# Minibinder variants against NudJ

The target is the bacterial phosphatase NudJ.

Target sequence: MAKREYPDCPRVGVGAVVVKEGRILLVQRAAEPNRGLWAIPGGSLELGETLKEGAEREVLEETGIVVNARHPVYAFDFFEKDREGKIRFHFVIVDLLADYVRGDLKAADDALDVRWLSPADLETVDLSASTAGILRHIKFHG

Starting minibinder: SSSDFKAMSEEEQAQFIRDEIQKAIDKYPKYKKLLQQLQKVFVKSAELFESEEAVKEFIAQIGDNLQ

The predicted pose of the binder on its target:
Amino acid sequence: MAKREYPDCPRVGVGAVVVKEGRILLVQRAAEPNRGLWAIPGGSLELGETLKEGAEREVLEETGIVVNARHPVYAFDFFEKDREGKIRFHFVIVDLLADYVRGDLKAADDALDVRWLSPADLETVDLSASTAGILRHIKFHG
Amino acid sequence: SSSDFKAMSEEEQAQFIRDEIQKAIDKYPKYKKLLQQLQKVFVKSAELFESEEAVKEFIAQIGDNLQ
């Protein structure tokens, strides 16, 4: 049971890049960091999980979508200090490609909204900086 | 190629990943400790990589995405 805030070491996060019929699966974040911004589904890797297990679990929990995770394609770090200079968040995040298997969108407790977004739709939402970077890296655009 | 990496034993896959991580460490020595931590994670998930090319491409660019 890893601490999300004020950890004693960097924590591993996982995310999933799910593209179906030219649209990418994104969630609008309900919690910090990046609350209110759109990002690929993801969260903390839990003790005992592989990257595959964590990515698949997070997609299902946040979006209702069952996926089959594939290889990692992107990694980055993120940390944020509070006003007293303490590390509030420190993650190393690994993002995997994942194939849609089944399911219909259902936003979970820790997501404000979930959508399949086309490249054109992306011009109308505010992406997290990391998700924008991932989309450029995989060349997801029209 | 993809069949070459998938045909490797678990230890051969792990060593391939370690070698690629070492190349990243040599290129980005500032991030040595972080890359060593990621190595542990990637070795335990080696089977997810579909090919040698996928491993090389992923690891070669990690340093570009680190702060």
């Amino acid at each position: 049971m890893a601490k999300r805030e004020y950890p004693d070491c960097p924590r591993v996060g996982v995310g999933a890049v799910v593209v179906k019929e030219g649209r990418i699966l994104l969630v609008q974040r309900a919690a910090e960091p990046n609350r209110g911004l759109w990002a690929i589904p993801g969260g903390s890797l839990e003790l005992g999980e592989t990257l595959k297990e964590g990515a698949e679990r997070e997609v299902l929990e946040e979006t209702g979508i069952v996926v089959n995770a594939r290889h990692p394609v992107y990694a980055f770090d993120f940390f944020e200090k509070d006003r007293e200079g303490k590390i509030r968040f420190h993650f190393v995040i690994v993002d995997l490609l994942a194939d849609y298997v089944r399911g219909d969108l259902k936003a979970a407790d820790d997501a404000l909204d979930v959508r399949w977004l086309s490249p054109a739709d992306l011009e109308t939402v505010d992406l997290s900086a990391s998700t924008a970077g991932i989309l450029r890296h995989i060349k997801f655009h029209g | 190629s993809s069949s070459d990496f998938k045909a490797m034993s678990e230890e051969e896959q792990a060593q391939f990943i370690r070698d690629e991580i070492q190349k990243a460490i040599d290129k980005y020595p500032k991030y040595k400790k972080l890359l060593q931590q990621l190595q542990k994670v990637f070795v335990k998930s080696a089977e997810l990589f579909e090919s040698e090319e996928a491993v090389k491409e992923f690891i070669a660019q990690i340093g570009d995405n680190l702060q």

All structures and changes in binding described here are computed predictions, not measurements.

## 1. S45N

Variant S45N, modelled against the target, shows a large predicted gain in affinity over the starting design. With serine at this loop position, the binder has no reliable placement on the target. With asparagine it settles into one, in which N45 rests against target L51 and hydrogen bonds to that residue's backbone.

Asparagine reaches farther than serine, and its amide can both donate and accept hydrogen bonds. It plausibly anchors the loop to a backbone group that serine cannot easily reach. S45N becomes the parent.

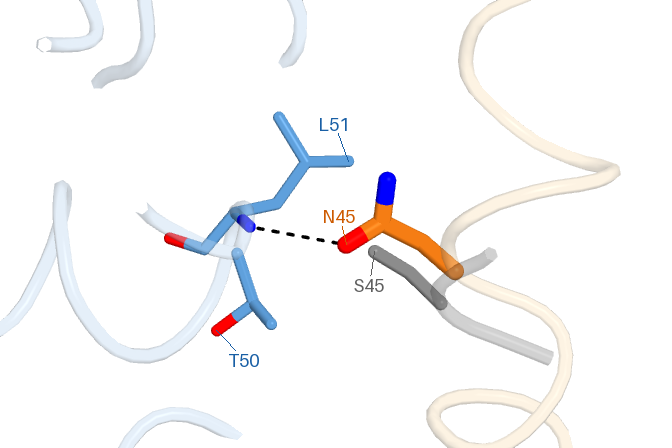
S45N beside target T50 and L51, with the old side chain in gray, the new one in orange and the target residues in blue. Each close-up shows one of several predicted models, with close polar atoms joined by dashes; the description keeps to bonds found in a majority of the models.

## 2. Q61S

The predicted binding outlook for Q61S is negative relative to the parent. Q61, in binder helix 3, lies against target H137, whereas the shorter serine only grazes target V73 and H137.

Other contacts shift too. Binder L48 and A54 pick up target K52 and H71, respectively, and binder E50 gains a salt bridge to target R70. In helix 2, however, L34 loses target D77, Q37 loses target V92 and L38 loses target A75. The new contacts apparently do not make up for the packing given up along both helices. The parent keeps Q61.

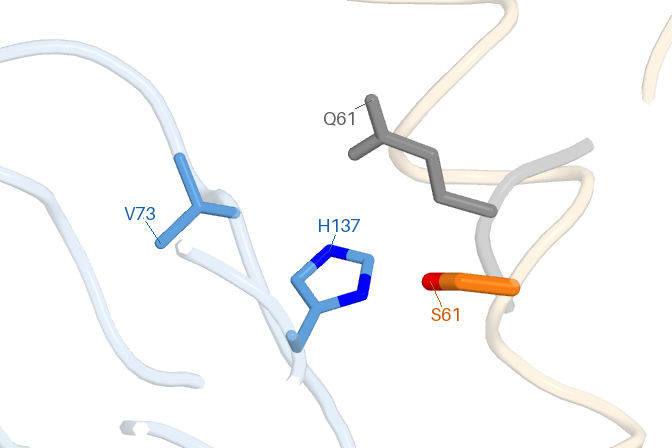
Q61S with target V73 and H137.

## 3. L34F

Within the binder, the L34F mutation sharply decreases predicted affinity for the target. In the parent, L34 of helix 2 sits against target D77 and V92. With phenylalanine there, no dependable complex emerges.

Both side chains are hydrophobic, so size and shape are the likely problem: a rigid aromatic ring may not fit the space that leucine occupies. The mutation is dropped.

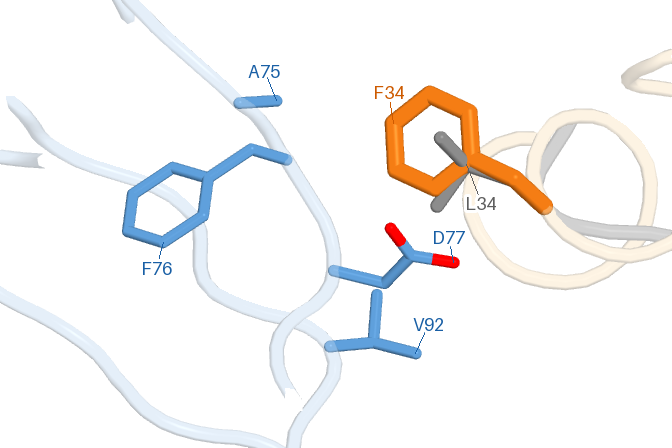
L34F laid onto the parent's pose, with target A75, F76, D77 and V92.

## 4. Q61H

Grafting Q61H onto the parent is predicted to loosen its grip on the target considerably. Where glutamine leans on target H137, histidine keeps that contact, adds a hydrogen bond to it and also touches target Y74.

These contacts do not explain the loss, and they show that a better-connected side chain need not mean better predicted binding. Q61 stays.

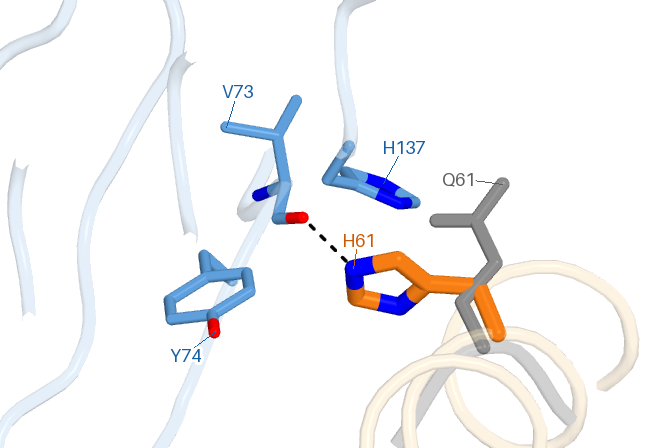
Q61H with target V73, Y74 and H137.

## 5. L34V

Against the target, the L34V form is predicted to perform better than the parent. Leucine contacts target D77 and V92, while the smaller valine retains only V92 in this model. Elsewhere, binder L48 meets target K52, binder F58 meets target A75, and binder N65 forms a hydrogen bond to target Y74.

Taken with L34F, this suggests that space is tight at position 34. A compact hydrophobic side chain may let the rest of the binder, including helix 3, seat more fully. The parent is now S45N+L34V.

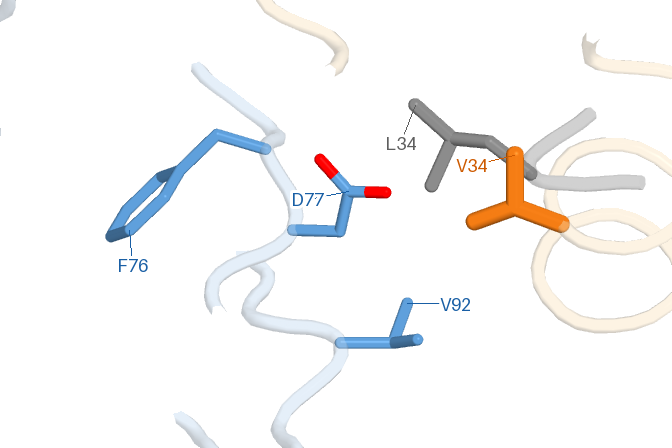
L34V with target F76, D77 and V92.

## 6. E50R

Variant E50R shows a large loss in computed affinity. The parent's E50, in the loop between helices 2 and 3, forms a salt bridge with target R70. The arginine variant cannot be placed on the target with confidence.

Reversing the charge removes an attraction and would bring two positive side chains close together, a likely cause of the loss. E50 is retained.

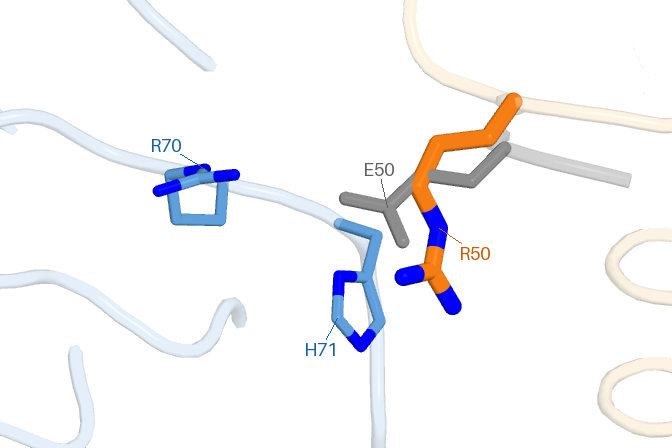
E50R with target R70 and H71.

## 7. L66A

For L66A, the predicted binding outlook is strongly negative. L66 lies in the binder's tail just beyond helix 3 and packs against target F76 and D77. Once it is cut back to alanine, the binder's position becomes uncertain.

A methyl group covers much less of an aromatic neighbour than leucine does, so L66 probably helps hold this end of the binder against the target strand. The parent is unchanged.

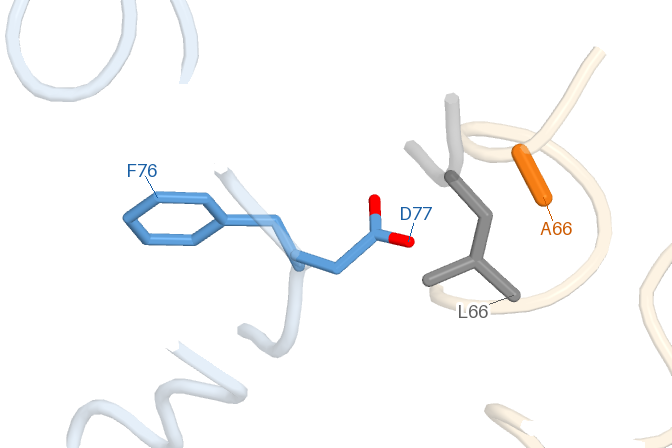
L66A superimposed on the parent's pose, with target F76 and D77.

## 8. L38N

The L38N mutation greatly decreases the binder's expected affinity for the target. L38 extends from helix 2 onto target A75 and V92, both nonpolar strand residues. The asparagine variant has no well-defined binding mode.

Asparagine is fairly close to leucine in shape, but burying its amide costs hydrogen bonds to water that these target side chains cannot replace. The residue that helps at position 45, where it has a backbone partner, seems poorly suited to this patch. L38 stays.

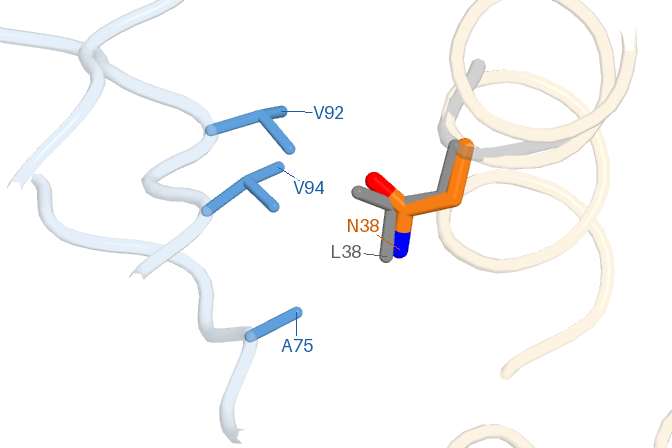
L38N with target A75, V92 and V94.

## 9. F42L

Introducing F42L into the parent leaves its modelled grip on the target about the same. F42, in helix 2, touches target V94, whereas leucine makes no consistent contact with the target.

The contact between the ring and V94 therefore appears dispensable, at least when another hydrophobic, helix-friendly residue fills the position. With no clear gain, the mutation is not carried forward.

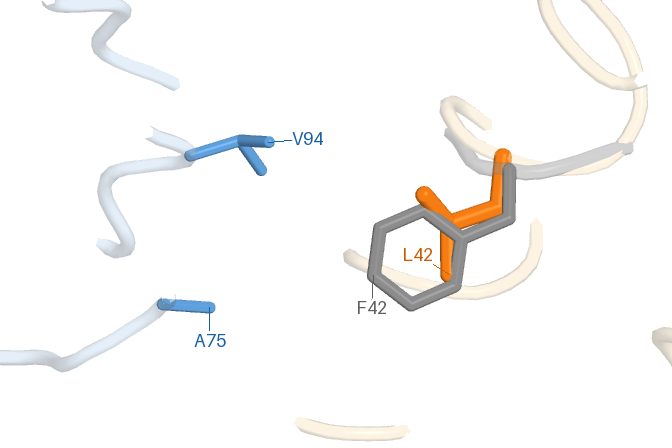
F42L with target A75 and V94.

## 10. A46L

The A46L form is predicted to bind the target better than the parent does. Neither alanine nor leucine at this loop position makes a lasting target contact, and the one change noted elsewhere is that binder L48 loses touch with target K52.

The contacts do not account for the improvement. Leucine might steady the loop that carries N45 and L48 by packing within the binder, but that is conjecture. The parent becomes S45N+L34V+A46L.

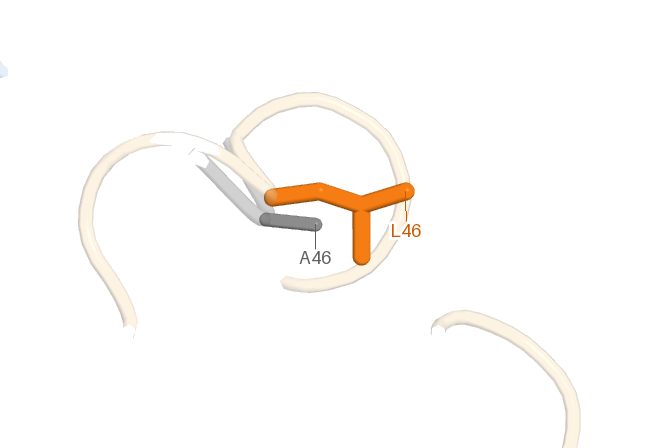
A46L, with no target residue near enough to be drawn.

## 11. V34R

As a result of V34R, predicted affinity falls steeply. In the current parent, V34 fits against both target D77 and V92. With arginine, the binder finds no convincing placement.

The nearby aspartate might look like a salt-bridge partner, but arginine is long and would also put a charge beside nonpolar V92. The result agrees with the earlier pattern of valine over leucine over phenylalanine, and again points to limited room. V34 is kept.

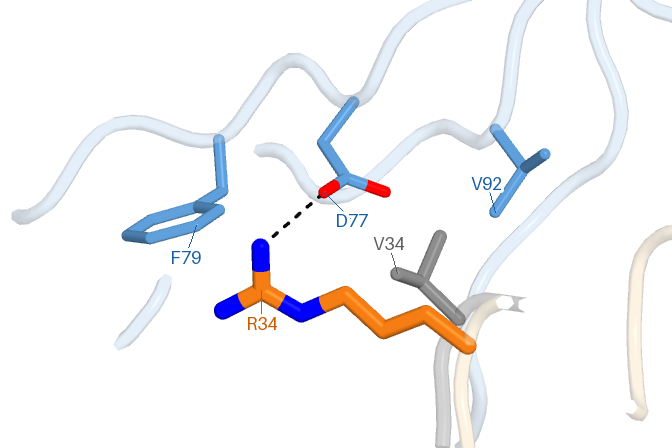
V34R with target D77, F79 and V92.

## 12. N65E

Variant N65E, modelled against the target, gives a large loss in predicted affinity. In the parent, N65 of helix 3 hydrogen bonds to target Y74 and nestles against Y74 and F76. The variant binds in a different pose, with E65 against target H71.

Glutamate is longer, carries a charge and lacks the amide's hydrogen-bond donor. Any of these differences could make it a poor fit beside the two aromatic rings. The parent keeps N65.

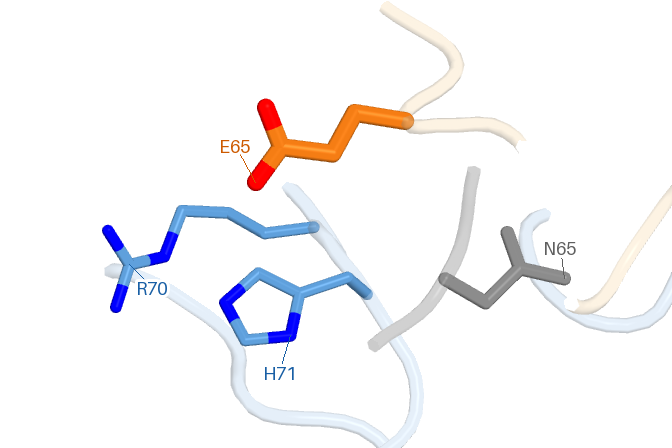
N65E with target R70 and H71, the parent laid onto the variant's pose.

## 13. E50D

The predicted binding outlook for E50D is roughly neutral. Glutamate's salt bridge to target R70 disappears, and the shorter aspartate only brushes target H71. Binder L48 also loses its contact with target P72.

This refines the reading of E50R. The salt bridge itself seems optional, and what matters may be keeping a negative charge, or simply avoiding a bulky positive one, near target R70. E50 remains in the parent.

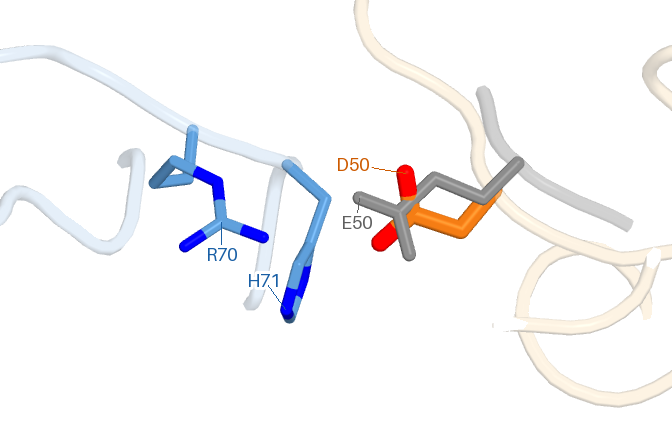
E50D with target R70 and H71.

## 14. F49Y

Within the binder, F49Y markedly decreases computed affinity for the target. The loop residue F49 rests on target P72, a common pairing of an aromatic ring with proline. The tyrosine variant yields no trustworthy bound structure.

The only addition is a hydroxyl group, which suggests that the tip of the ring has either no spare room or no polar partner. The mutation is set aside.

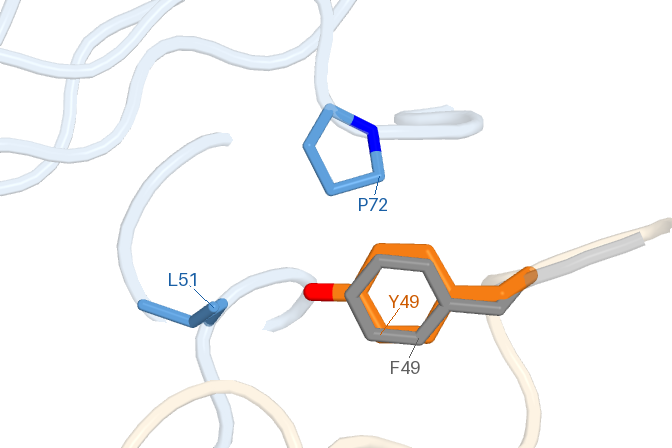
F49Y laid onto the parent's pose, with target L51 and P72.

## 15. L48Q

Grafting L48Q onto the parent is expected to weaken its grip on the target severely. L48 reaches from the binder loop into a hydrophobic cluster formed by target L51, P72 and L96. With glutamine, the binder no longer docks reliably.

As with L38N, the probable cost comes from putting a polar amide among side chains that offer it no hydrogen bonds. L48 is retained.

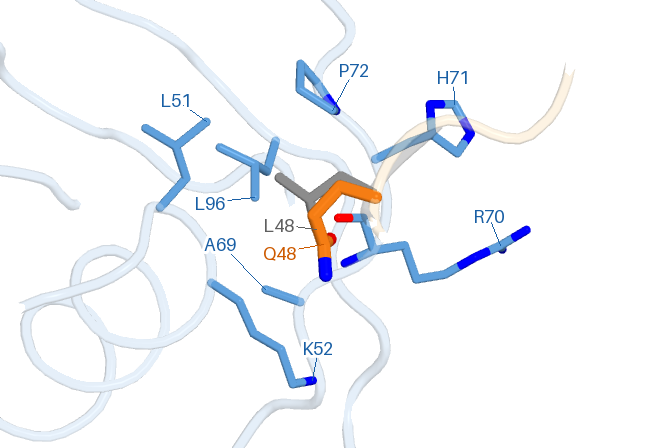
L48Q with target L51, K52, A69, R70, H71, P72 and L96.

## 16. L66N

Against the target, the L66N form is predicted to perform far worse than the parent. Leucine's packing against target F76 and D77 is lost, and the binder adopts another pose, in which N66 makes only glancing contact with target R70 and H71.

Alanine is nonpolar but small, and asparagine is nearer in size but polar. Since neither replaces leucine, the position seems to need both bulk and hydrophobicity. L66 stays.

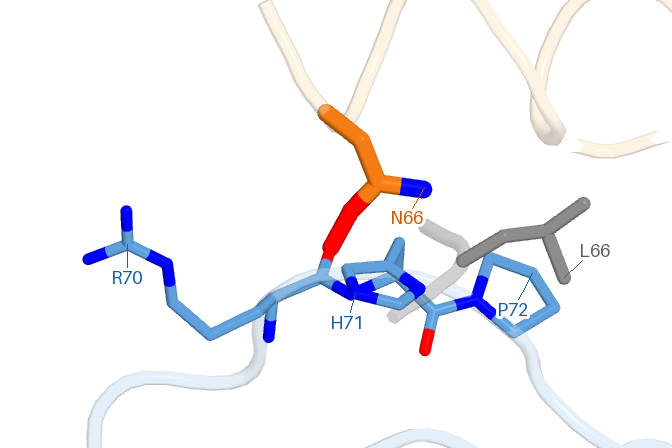
L66N with target R70, H71 and P72, the parent superimposed on the variant's pose.

## The resulting design and what NudJ favors

The best design is S45N+L34V+A46L. It is predicted to bind far better than the starting design, and its interface is modelled with confidence.

Final sequence: SSSDFKAMSEEEQAQFIRDEIQKAIDKYPKYKKVLQQLQKVFVKNLELFESEEAVKEFIAQIGDNLQ

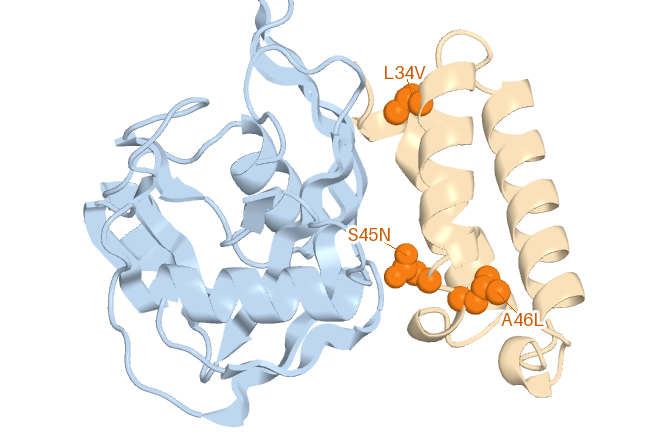
The whole final complex, with the target in pale blue, the binder in pale orange and the side chains changed by S45N+L34V+A46L as orange spheres.

The predictions favor a binder that covers the target's strands with closely fitted hydrophobic side chains. In helix 2, that means a compact valine at 34 against target D77 and V92, and leucine at 38 over target A75 and V92. In the following loop, they favor leucine at 48 among target L51, P72 and L96, and phenylalanine at 49 on P72. In the tail, leucine at 66 covers target F76. Binder Q37, V41, F58, I62 and Q67 also line the interface, but their preferences are untested.

Among the polar positions, the predictions favor neutral amides: N45 bonding to the backbone of target L51, Q61 to target H137 and N65 to target Y74. Position 50 accepts either acidic residue near target R70, and position 42 accepts phenylalanine or leucine. Leucine is preferred to alanine at 46, despite making no consistent target contact.

The predictions disfavor large side chains at 34, polar amides at 38, 48 or 66, truncation at 66 and an added hydroxyl at 49. They also argue against arginine at 50, serine or histidine at 61, and glutamate at 65.